# A nanobody against a STAS domain-containing protein

The surface this nanobody covers on its target, a STAS domain-containing protein from Ruegeria, is formed by helices and their adjoining loops. It offers a hydrophobic patch, along with serines, exposed backbone and basic side chains.

Target sequence: MEINVIQHDGYAQLVVTGRIDSSTAPQFEGALIGQLDGATTSTLVDMTAVDFVSSAGLRVFLMGAKKVKGTAAQMILCAMNDNIRNVFKMSGFDRILSIADSLEDGVGQVSS

Starting nanobody: EVQLVESGGGLVQAGGSLRLSCVASGITVRDALLAWYRQPPGNERDWVATIMDDVEIEADSVKGRFTVSRDNAKNTLYLQMNSLEPEDTATYYCWDNQYNIWGQGTLVTVSS

A model of the two together, with the target as the first chain:
Amino acid sequence: MEINVIQHDGYAQLVVTGRIDSSTAPQFEGALIGQLDGATTSTLVDMTAVDFVSSAGLRVFLMGAKKVKGTAAQMILCAMNDNIRNVFKMSGFDRILSIADSLEDGVGQVSS
Amino acid sequence: EVQLVESGGGLVQAGGSLRLSCVASGITVRDALLAWYRQPPGNERDWVATIMDDVEIEADSVKGRFTVSRDNAKNTLYLQMNSLEPEDTATYYCWDNQYNIWGQGTLVTVSS
């Protein structure tokens, strides 16, 4: 799993590549929570190149949602393929996480 | 072998209460992402509630009336259903995210 952070004017884009599973979740948690902790700008999690998310990965996203709750900053997930979107739907996590269909839609939401 | 076995369904009058159980084997309920779904007669399965770690999420349609919980010592997932309405009539299933395993279901019928 690779993680690249792209700082934009007004938001950060986390580009995640590969699998978010029990072996990679600690690395992902460190990167995501580190970006969200104390953040005053929104974070866009770019899932374009993510091909697997386990329950360990879903737990990290839940931690992120809790971190931004009640703040002005947002955490928005975007560009999930159909398999990944179904994982979030089946767990009910799509009801508590902010998800955009595409990178462009996600950018629009964090820029507004 | 992973198994989920639901029980506790039955006939109940509107306004009544019922507690469903889902006994798990082959997985440890404490560490699992588990959910309740329901399938009304002639309809698709609908998500009802999810539990993972210390997070409990209920669908808006049942929020305030249904509570998901677990007993780690008995390796059992529960759904407490209060203020039941005829529209709650369905077969209720528990589901495990890790293995994508469903129980056989337990029928709940709410009479007016």

Structures and outcomes alike come from computation, not from an assay. Numbering runs sequentially along each chain and follows no antibody scheme.

At the start, binder Leu33 in CDR1 lies against target Ser55, Leu58, Ser91 and Phe93. Binder Tyr37 and Thr50 form hydrogen bonds to the target backbone at Met90 and Ser91, respectively. In CDR2, Met52 meets target Ser55 and Arg59, Val55 meets target Leu62, and Ile57 meets target Ile96, while Asp53 and Asp54 form salt bridges with target Arg59 and Lys66. Framework Trp47 covers target Gly92 and Arg95, and Trp95 in CDR3 rests on target Met90. Each mutant is made from, and compared with, the best design so far.

1. L33F with T50N is expected to hurt greatly. The mutant cannot be placed reliably on the target, so its contacts are unknown. Both original side chains meet target Ser91, where a bulky ring or altered hydrogen-bond geometry may fit poorly, but neither replacement can be blamed alone. The starting design stays.

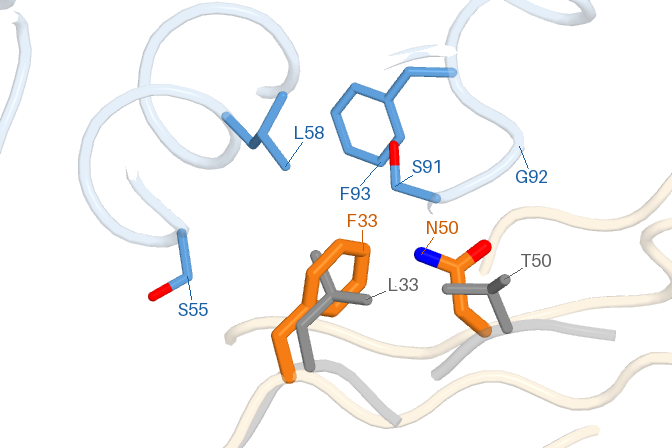
L33F and T50N near target Ser55, Leu58, Ser91 and Phe93, with old side chains gray, new ones orange and target residues blue. Each close-up shows one of several predicted models, with close polar atoms joined by dashes; the discussion ignores those that don't recur across predictions.

2. E58Y with N97G is expected to help, and both are carried forward. In CDR2, Tyr58 grazes target Arg95, where glutamate had no lasting contact. In CDR3, Gly97 gives up faint contacts with target Ser55, Leu58 and Val87. Binder Met52 now reaches target Leu62, and binder Trp102 reaches target Met90. Removing a side chain may let the surfaces settle together, though the tyrosine could also contribute.

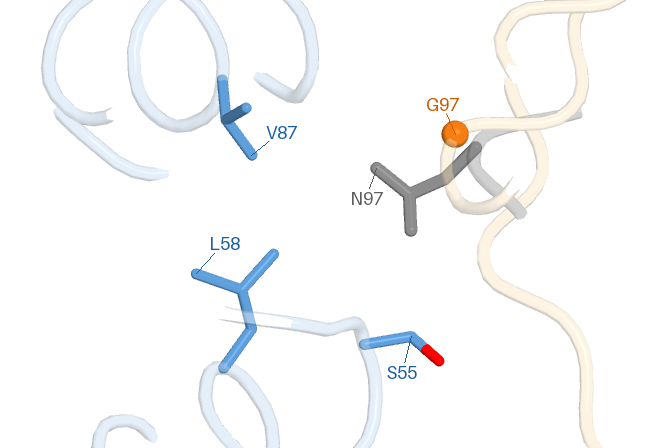
N97G beside target Ser55, Leu58 and Val87.

3. D31N is expected to make little difference and is not kept. This CDR1 residue bonds to target Arg59 through its backbone both before and after, which may explain why losing the side-chain charge scarcely matters.

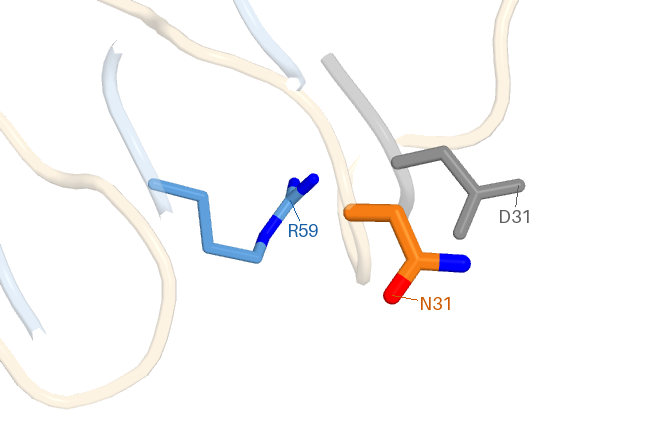
D31N beside target Arg59.

4. Together, M52E and I57V are expected to hurt, and they are set aside. Binder Glu52 forms a salt bridge with target Arg59 and still meets Leu62 and Phe93, but lacks methionine's contacts with target Ser55 and Leu58. Binder Val57, like isoleucine, touches target Phe93 and Ile96. The cost of burying a carboxylate among hydrophobic groups may outweigh the new ion pair.

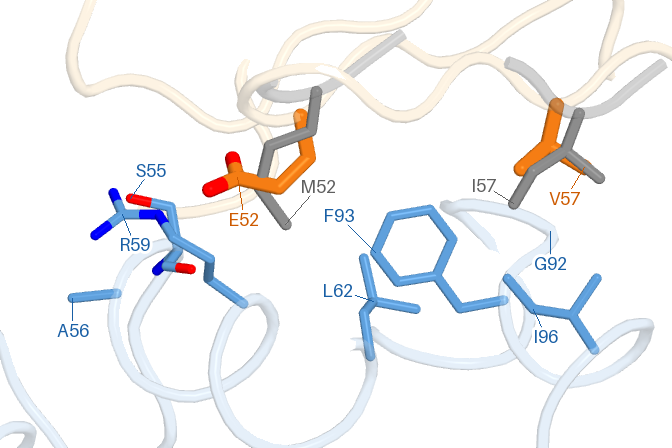
M52E and I57V among target Arg59, Leu62, Phe93 and Ile96.

5. The pair L33I and T50Y is expected to hurt severely and is dropped. No dependable arrangement of the complex emerges. Binder Leu33 had rested against target Ser91 and Phe93, with binder Thr50 bonded to the Ser91 backbone. Tyrosine may be too large for this spot, although the different branching of isoleucine could matter too.

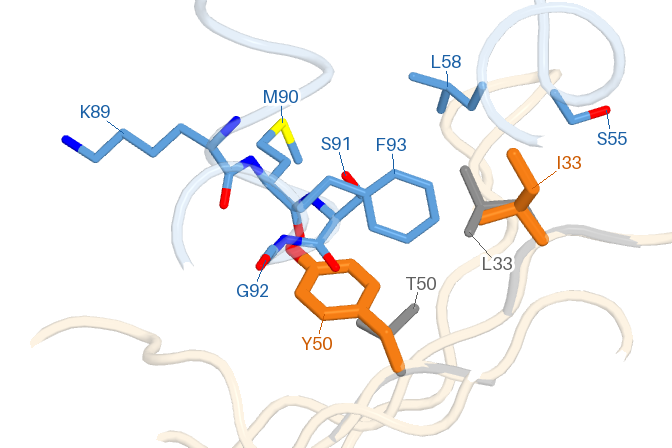
T50Y and L33I, overlaid on the earlier design's pose, near target Leu58, Met90, Ser91 and Phe93.

6. Y58G is expected neither to help nor to hurt, so tyrosine stays. Its glancing contact with target Arg95 disappears, while binder Ile57 gains one with target Gly92. The ring seems dispensable here, which suggests that mutant 2 owes more to Gly97 or to the removal of glutamate.

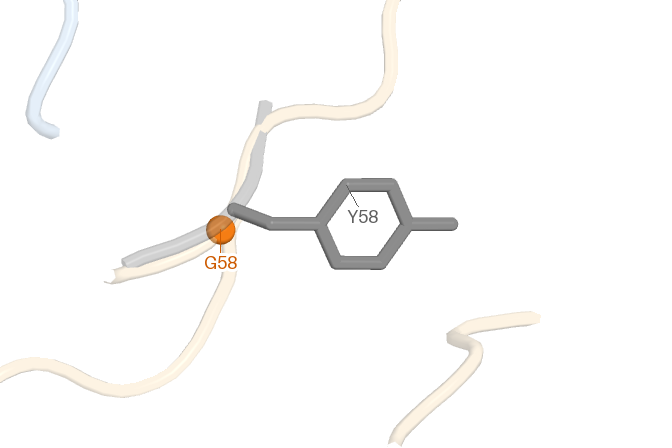
Y58G, with no target residue near enough to draw.

7. M52L is expected to help and joins the best design so far. Methionine touched target Ser55, Leu58, Arg59, Leu62 and Phe93; leucine retains only Arg59 and Phe93, while binder Ile57 gains target Gly92. The contacts alone do not explain the gain. Leucine is less flexible and may lose less freedom on settling into the hydrophobic patch.

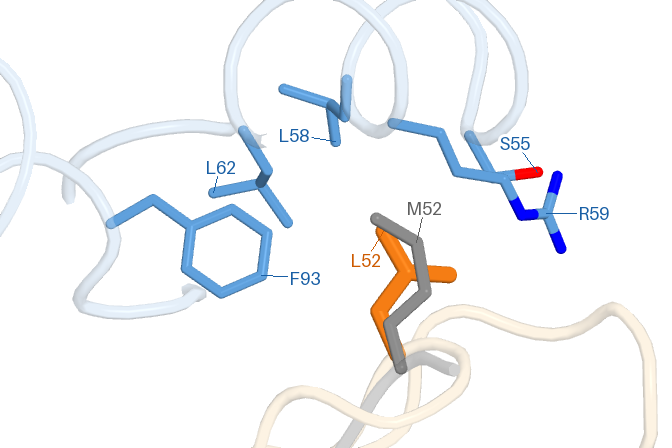
M52L among target Ser55, Leu58, Arg59, Leu62 and Phe93.

8. The replacement V55F is expected to help, and it is kept. Valine reached only target Leu62, whereas the ring spans Leu62, Met63 and Phe93. Binder Leu33 and Leu52 also gain target Leu58, and binder Gln98 bonds to the backbone of target Ser55. A broad aromatic face probably covers more of the nonpolar surface and seats its neighbours better.

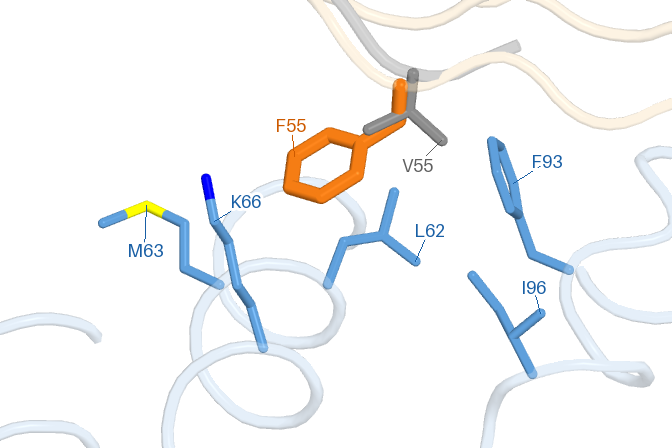
V55F near target Leu62, Met63, Lys66 and Phe93.

9. G97L is expected to hurt, so glycine remains. A faint contact with target Val87 gives way to leucine lying against target Ser55. Binder Asp31 loses its backbone bond to that serine, and binder Thr50 and Leu52 both leave target Phe93. The added bulk appears to prop the interface apart.

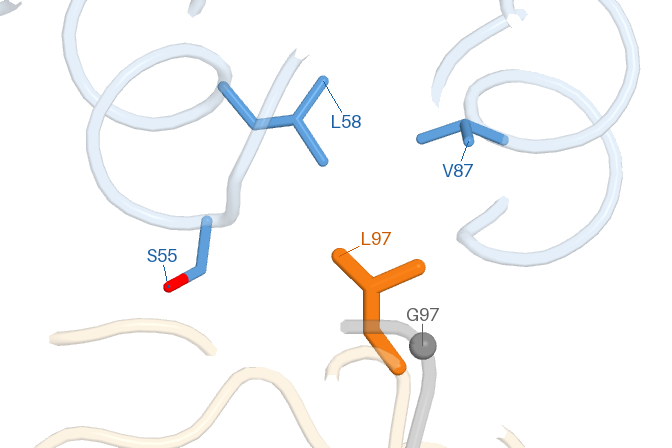
G97L beside target Ser55, Leu58 and Val87.

10. D53W and Q98D together are expected to help, and both are adopted. Binder Trp53 lies against target Arg59, as aspartate did, and may offer it a cation–π partner. In CDR3, Asp98 gives up glutamine's contact with target Ser54, keeps the bond to the backbone of target Ser55 and adds one to its hydroxyl. Either replacement could supply the gain.

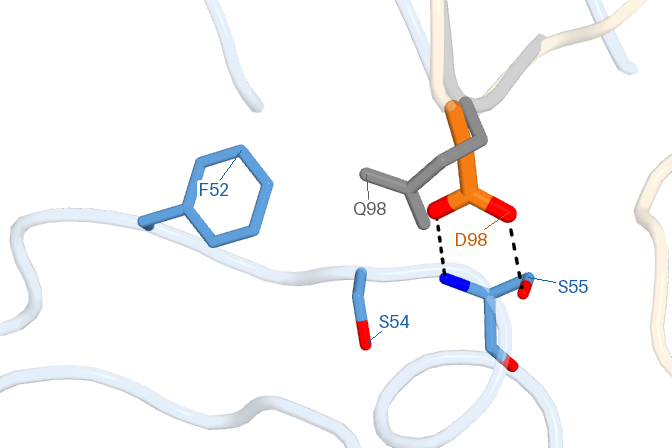
Q98D near target Phe52, Ser54 and Ser55.

11. Combining D31E with W95L is expected to hurt, and neither is kept. Binder Glu31 only brushes target Ser55, losing the backbone hydrogen bond. Binder Leu95 makes no lasting contact where tryptophan covered target Met90 and Ser91, presumably because it is too short. Binder Trp47 picks up target Ser91, apparently without making up for these losses.

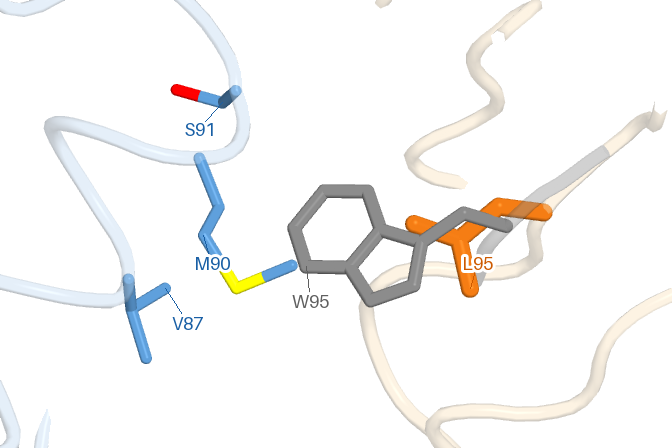
W95L beside target Val87, Met90 and Ser91.

12. L33N with Y58S is expected to hurt and is discarded. Binder Asn33 gains a hydrogen bond to target Ser91 but gives up leucine's contacts with target Leu58 and Phe93. Binder Ser58 lacks the backbone bond that Tyr58 by now makes to target Arg95, and binder Phe55 loses target Phe93. A polar bond seems a poor exchange for hydrophobic cover, though the replacements are not separated.

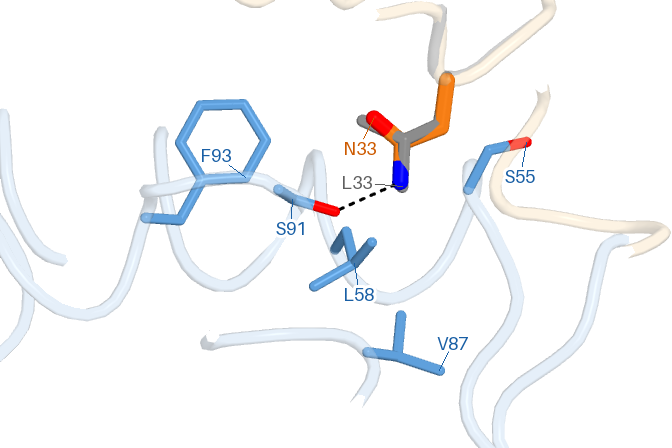
L33N among target Ser55, Leu58, Ser91 and Phe93.

13. F55P is expected to hurt, and phenylalanine stays. Proline touches target Ile96 in place of Leu62, Met63 and Phe93. Binder Leu52 and Trp53 take up target Leu62, but binder Leu33 loses target Leu58, and contacts around target Ser55 thin out. Proline probably covers too little of the patch and may also reshape CDR2.

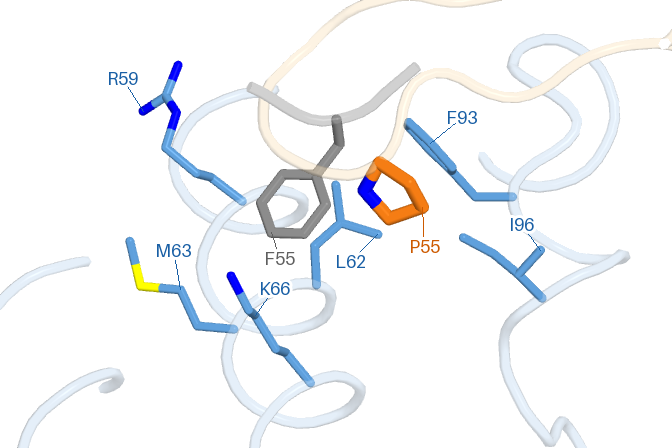
F55P near target Leu62, Met63, Phe93 and Ile96.

14. A mutant carrying L52K and G97L is expected to hurt badly and is not retained. Binder Lys52 keeps only target Ser55, leaving Leu58, Arg59 and Phe93, while binder Leu97 again meets that serine. G97L alone did less harm in an earlier background, so lysine probably adds to the damage, plausibly by bringing positive charge to a hydrophobic site beside target Arg59.

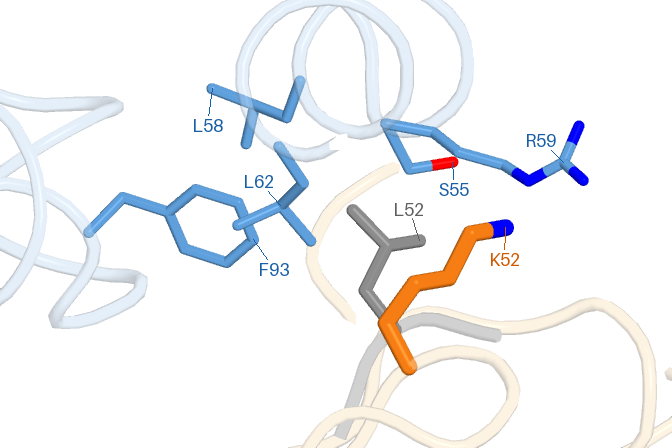
L52K among target Ser55, Leu58, Arg59 and Phe93.

15. On its own, T50L is expected to hurt greatly, so threonine remains. Leucine still touches target Ser91 and Phe93 but has no hydroxyl to bond to the Ser91 backbone. Binder Leu33 loses target Leu58 and Phe93, and binder Leu52 also loses Phe93. Both the hydrogen bond and the small size of threonine seem to matter, consistent with mutants 1 and 5.

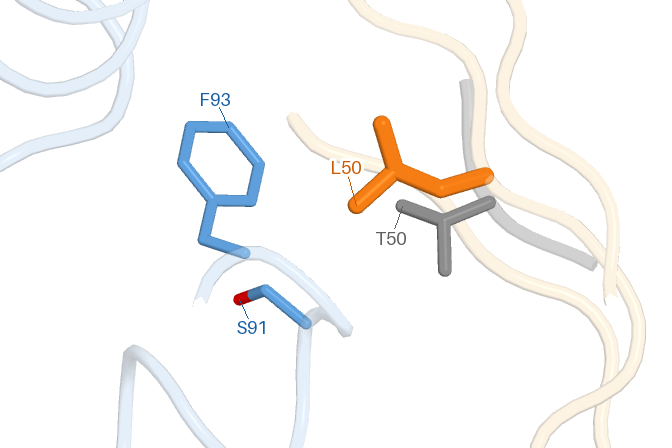
T50L beside target Ser91 and Phe93.

16. L52F with W53D is expected to hurt, and the pair is dropped. Binder Phe52 keeps leucine's partners and adds target Leu62, while binder Asp53 still meets target Arg59. Binder Phe55 trades target Met63 for Lys66 and Ile96, and binder Asp54 forms a salt bridge with that lysine. The contacts give no clear explanation; crowding by the new ring and loss of the indole are both possible.

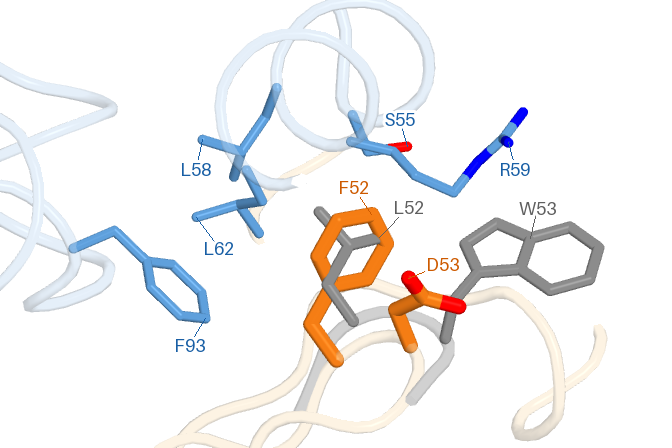
L52F and W53D near target Leu58, Arg59, Leu62 and Phe93.

17. Pairing W53D with F55I is expected to hurt severely, and neither is adopted. Binder Asp53 forms a salt bridge with target Arg59, but binder Ile55 holds only target Leu62, losing Met63 and Phe93. Binder Leu33 and Leu52 also leave target Leu58. As in mutant 4, an ion pair seems unable to repay lost hydrophobic contact.

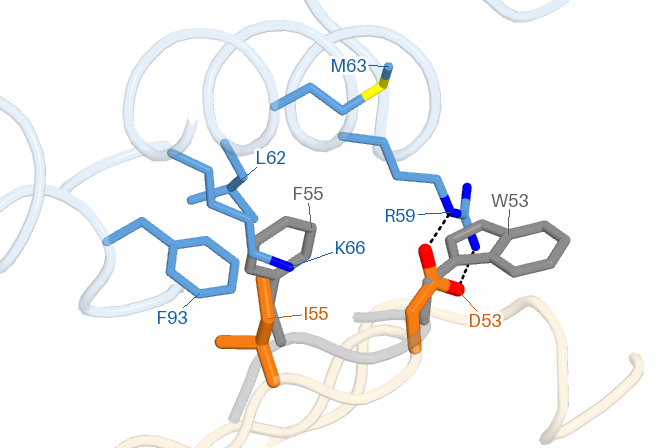
F55I and W53D near target Arg59, Leu62, Met63 and Phe93.

18. F55L and D98L together are expected to hurt greatly and are not kept. Binder Leu55 touches target Leu62, Phe93 and Ile96 but misses Met63. Binder Leu98 lies against target Ser54 and Ser55 without aspartate's hydrogen bonds, and binder Leu33, Thr50 and Leu52 each lose contact with a partner. The loss of the ring, the polar bonds or both may loosen the whole interface.

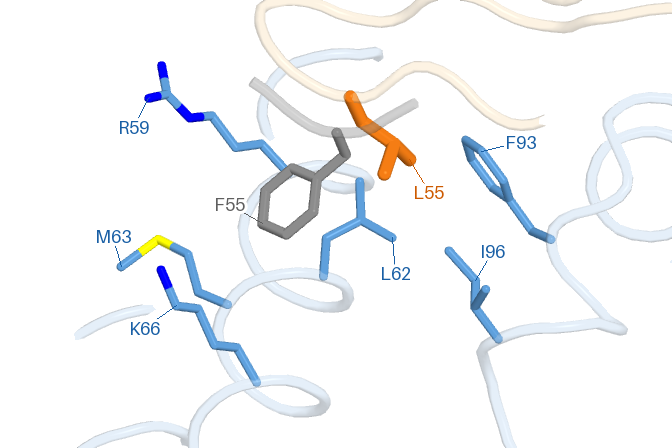
F55L near target Leu62, Met63, Phe93 and Ile96.

The best design overall is mutant 10, which carries M52L, D53W, V55F, E58Y, N97G and Q98D. It is predicted to be far better than the starting nanobody, and its interface is modelled with confidence.

Final sequence: EVQLVESGGGLVQAGGSLRLSCVASGITVRDALLAWYRQPPGNERDWVATILWDFEIYADSVKGRFTVSRDNAKNTLYLQMNSLEPEDTATYYCWDGDYNIWGQGTLVTVSS

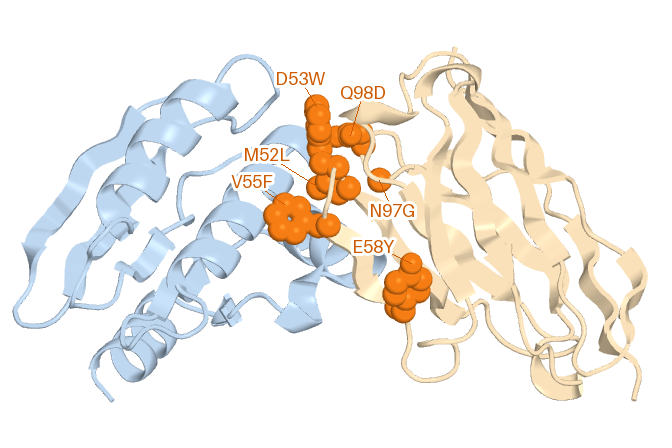
The final complex, with the target pale blue, the binder pale orange and side chains that differ from the start as orange spheres.

The predictions favor a binder that closely covers the hydrophobic patch of target Leu58, Leu62, Met63 and Phe93. Leucines at binder positions 33 and 52 and a phenylalanine at 55 supply that cover, while the small Thr50 bonds to the backbone of target Ser91. Around this core, binder Tyr37, Trp95 and Trp102 engage target Met90, and binder Trp47, Ile57, Tyr58 and Asp60 gather at target Arg95. Binder Trp53 against target Arg59 and binder Asp98 bonded to target Ser55 are favored as a pair, and glycine suits binder position 97. The side chains at binder positions 31 and 58, whose hydrogen bonds use the backbone, appear less critical.

The predictions disfavor bulk at binder positions 50 and 97 and loss of the aromatic ring at 55. On the less direct evidence of paired replacements, they also disfavor charge at 52, a polar side chain at 33 and a smaller one at 95. On this surface, a new salt bridge or hydrogen bond is not expected to help when it comes at the cost of hydrophobic fit.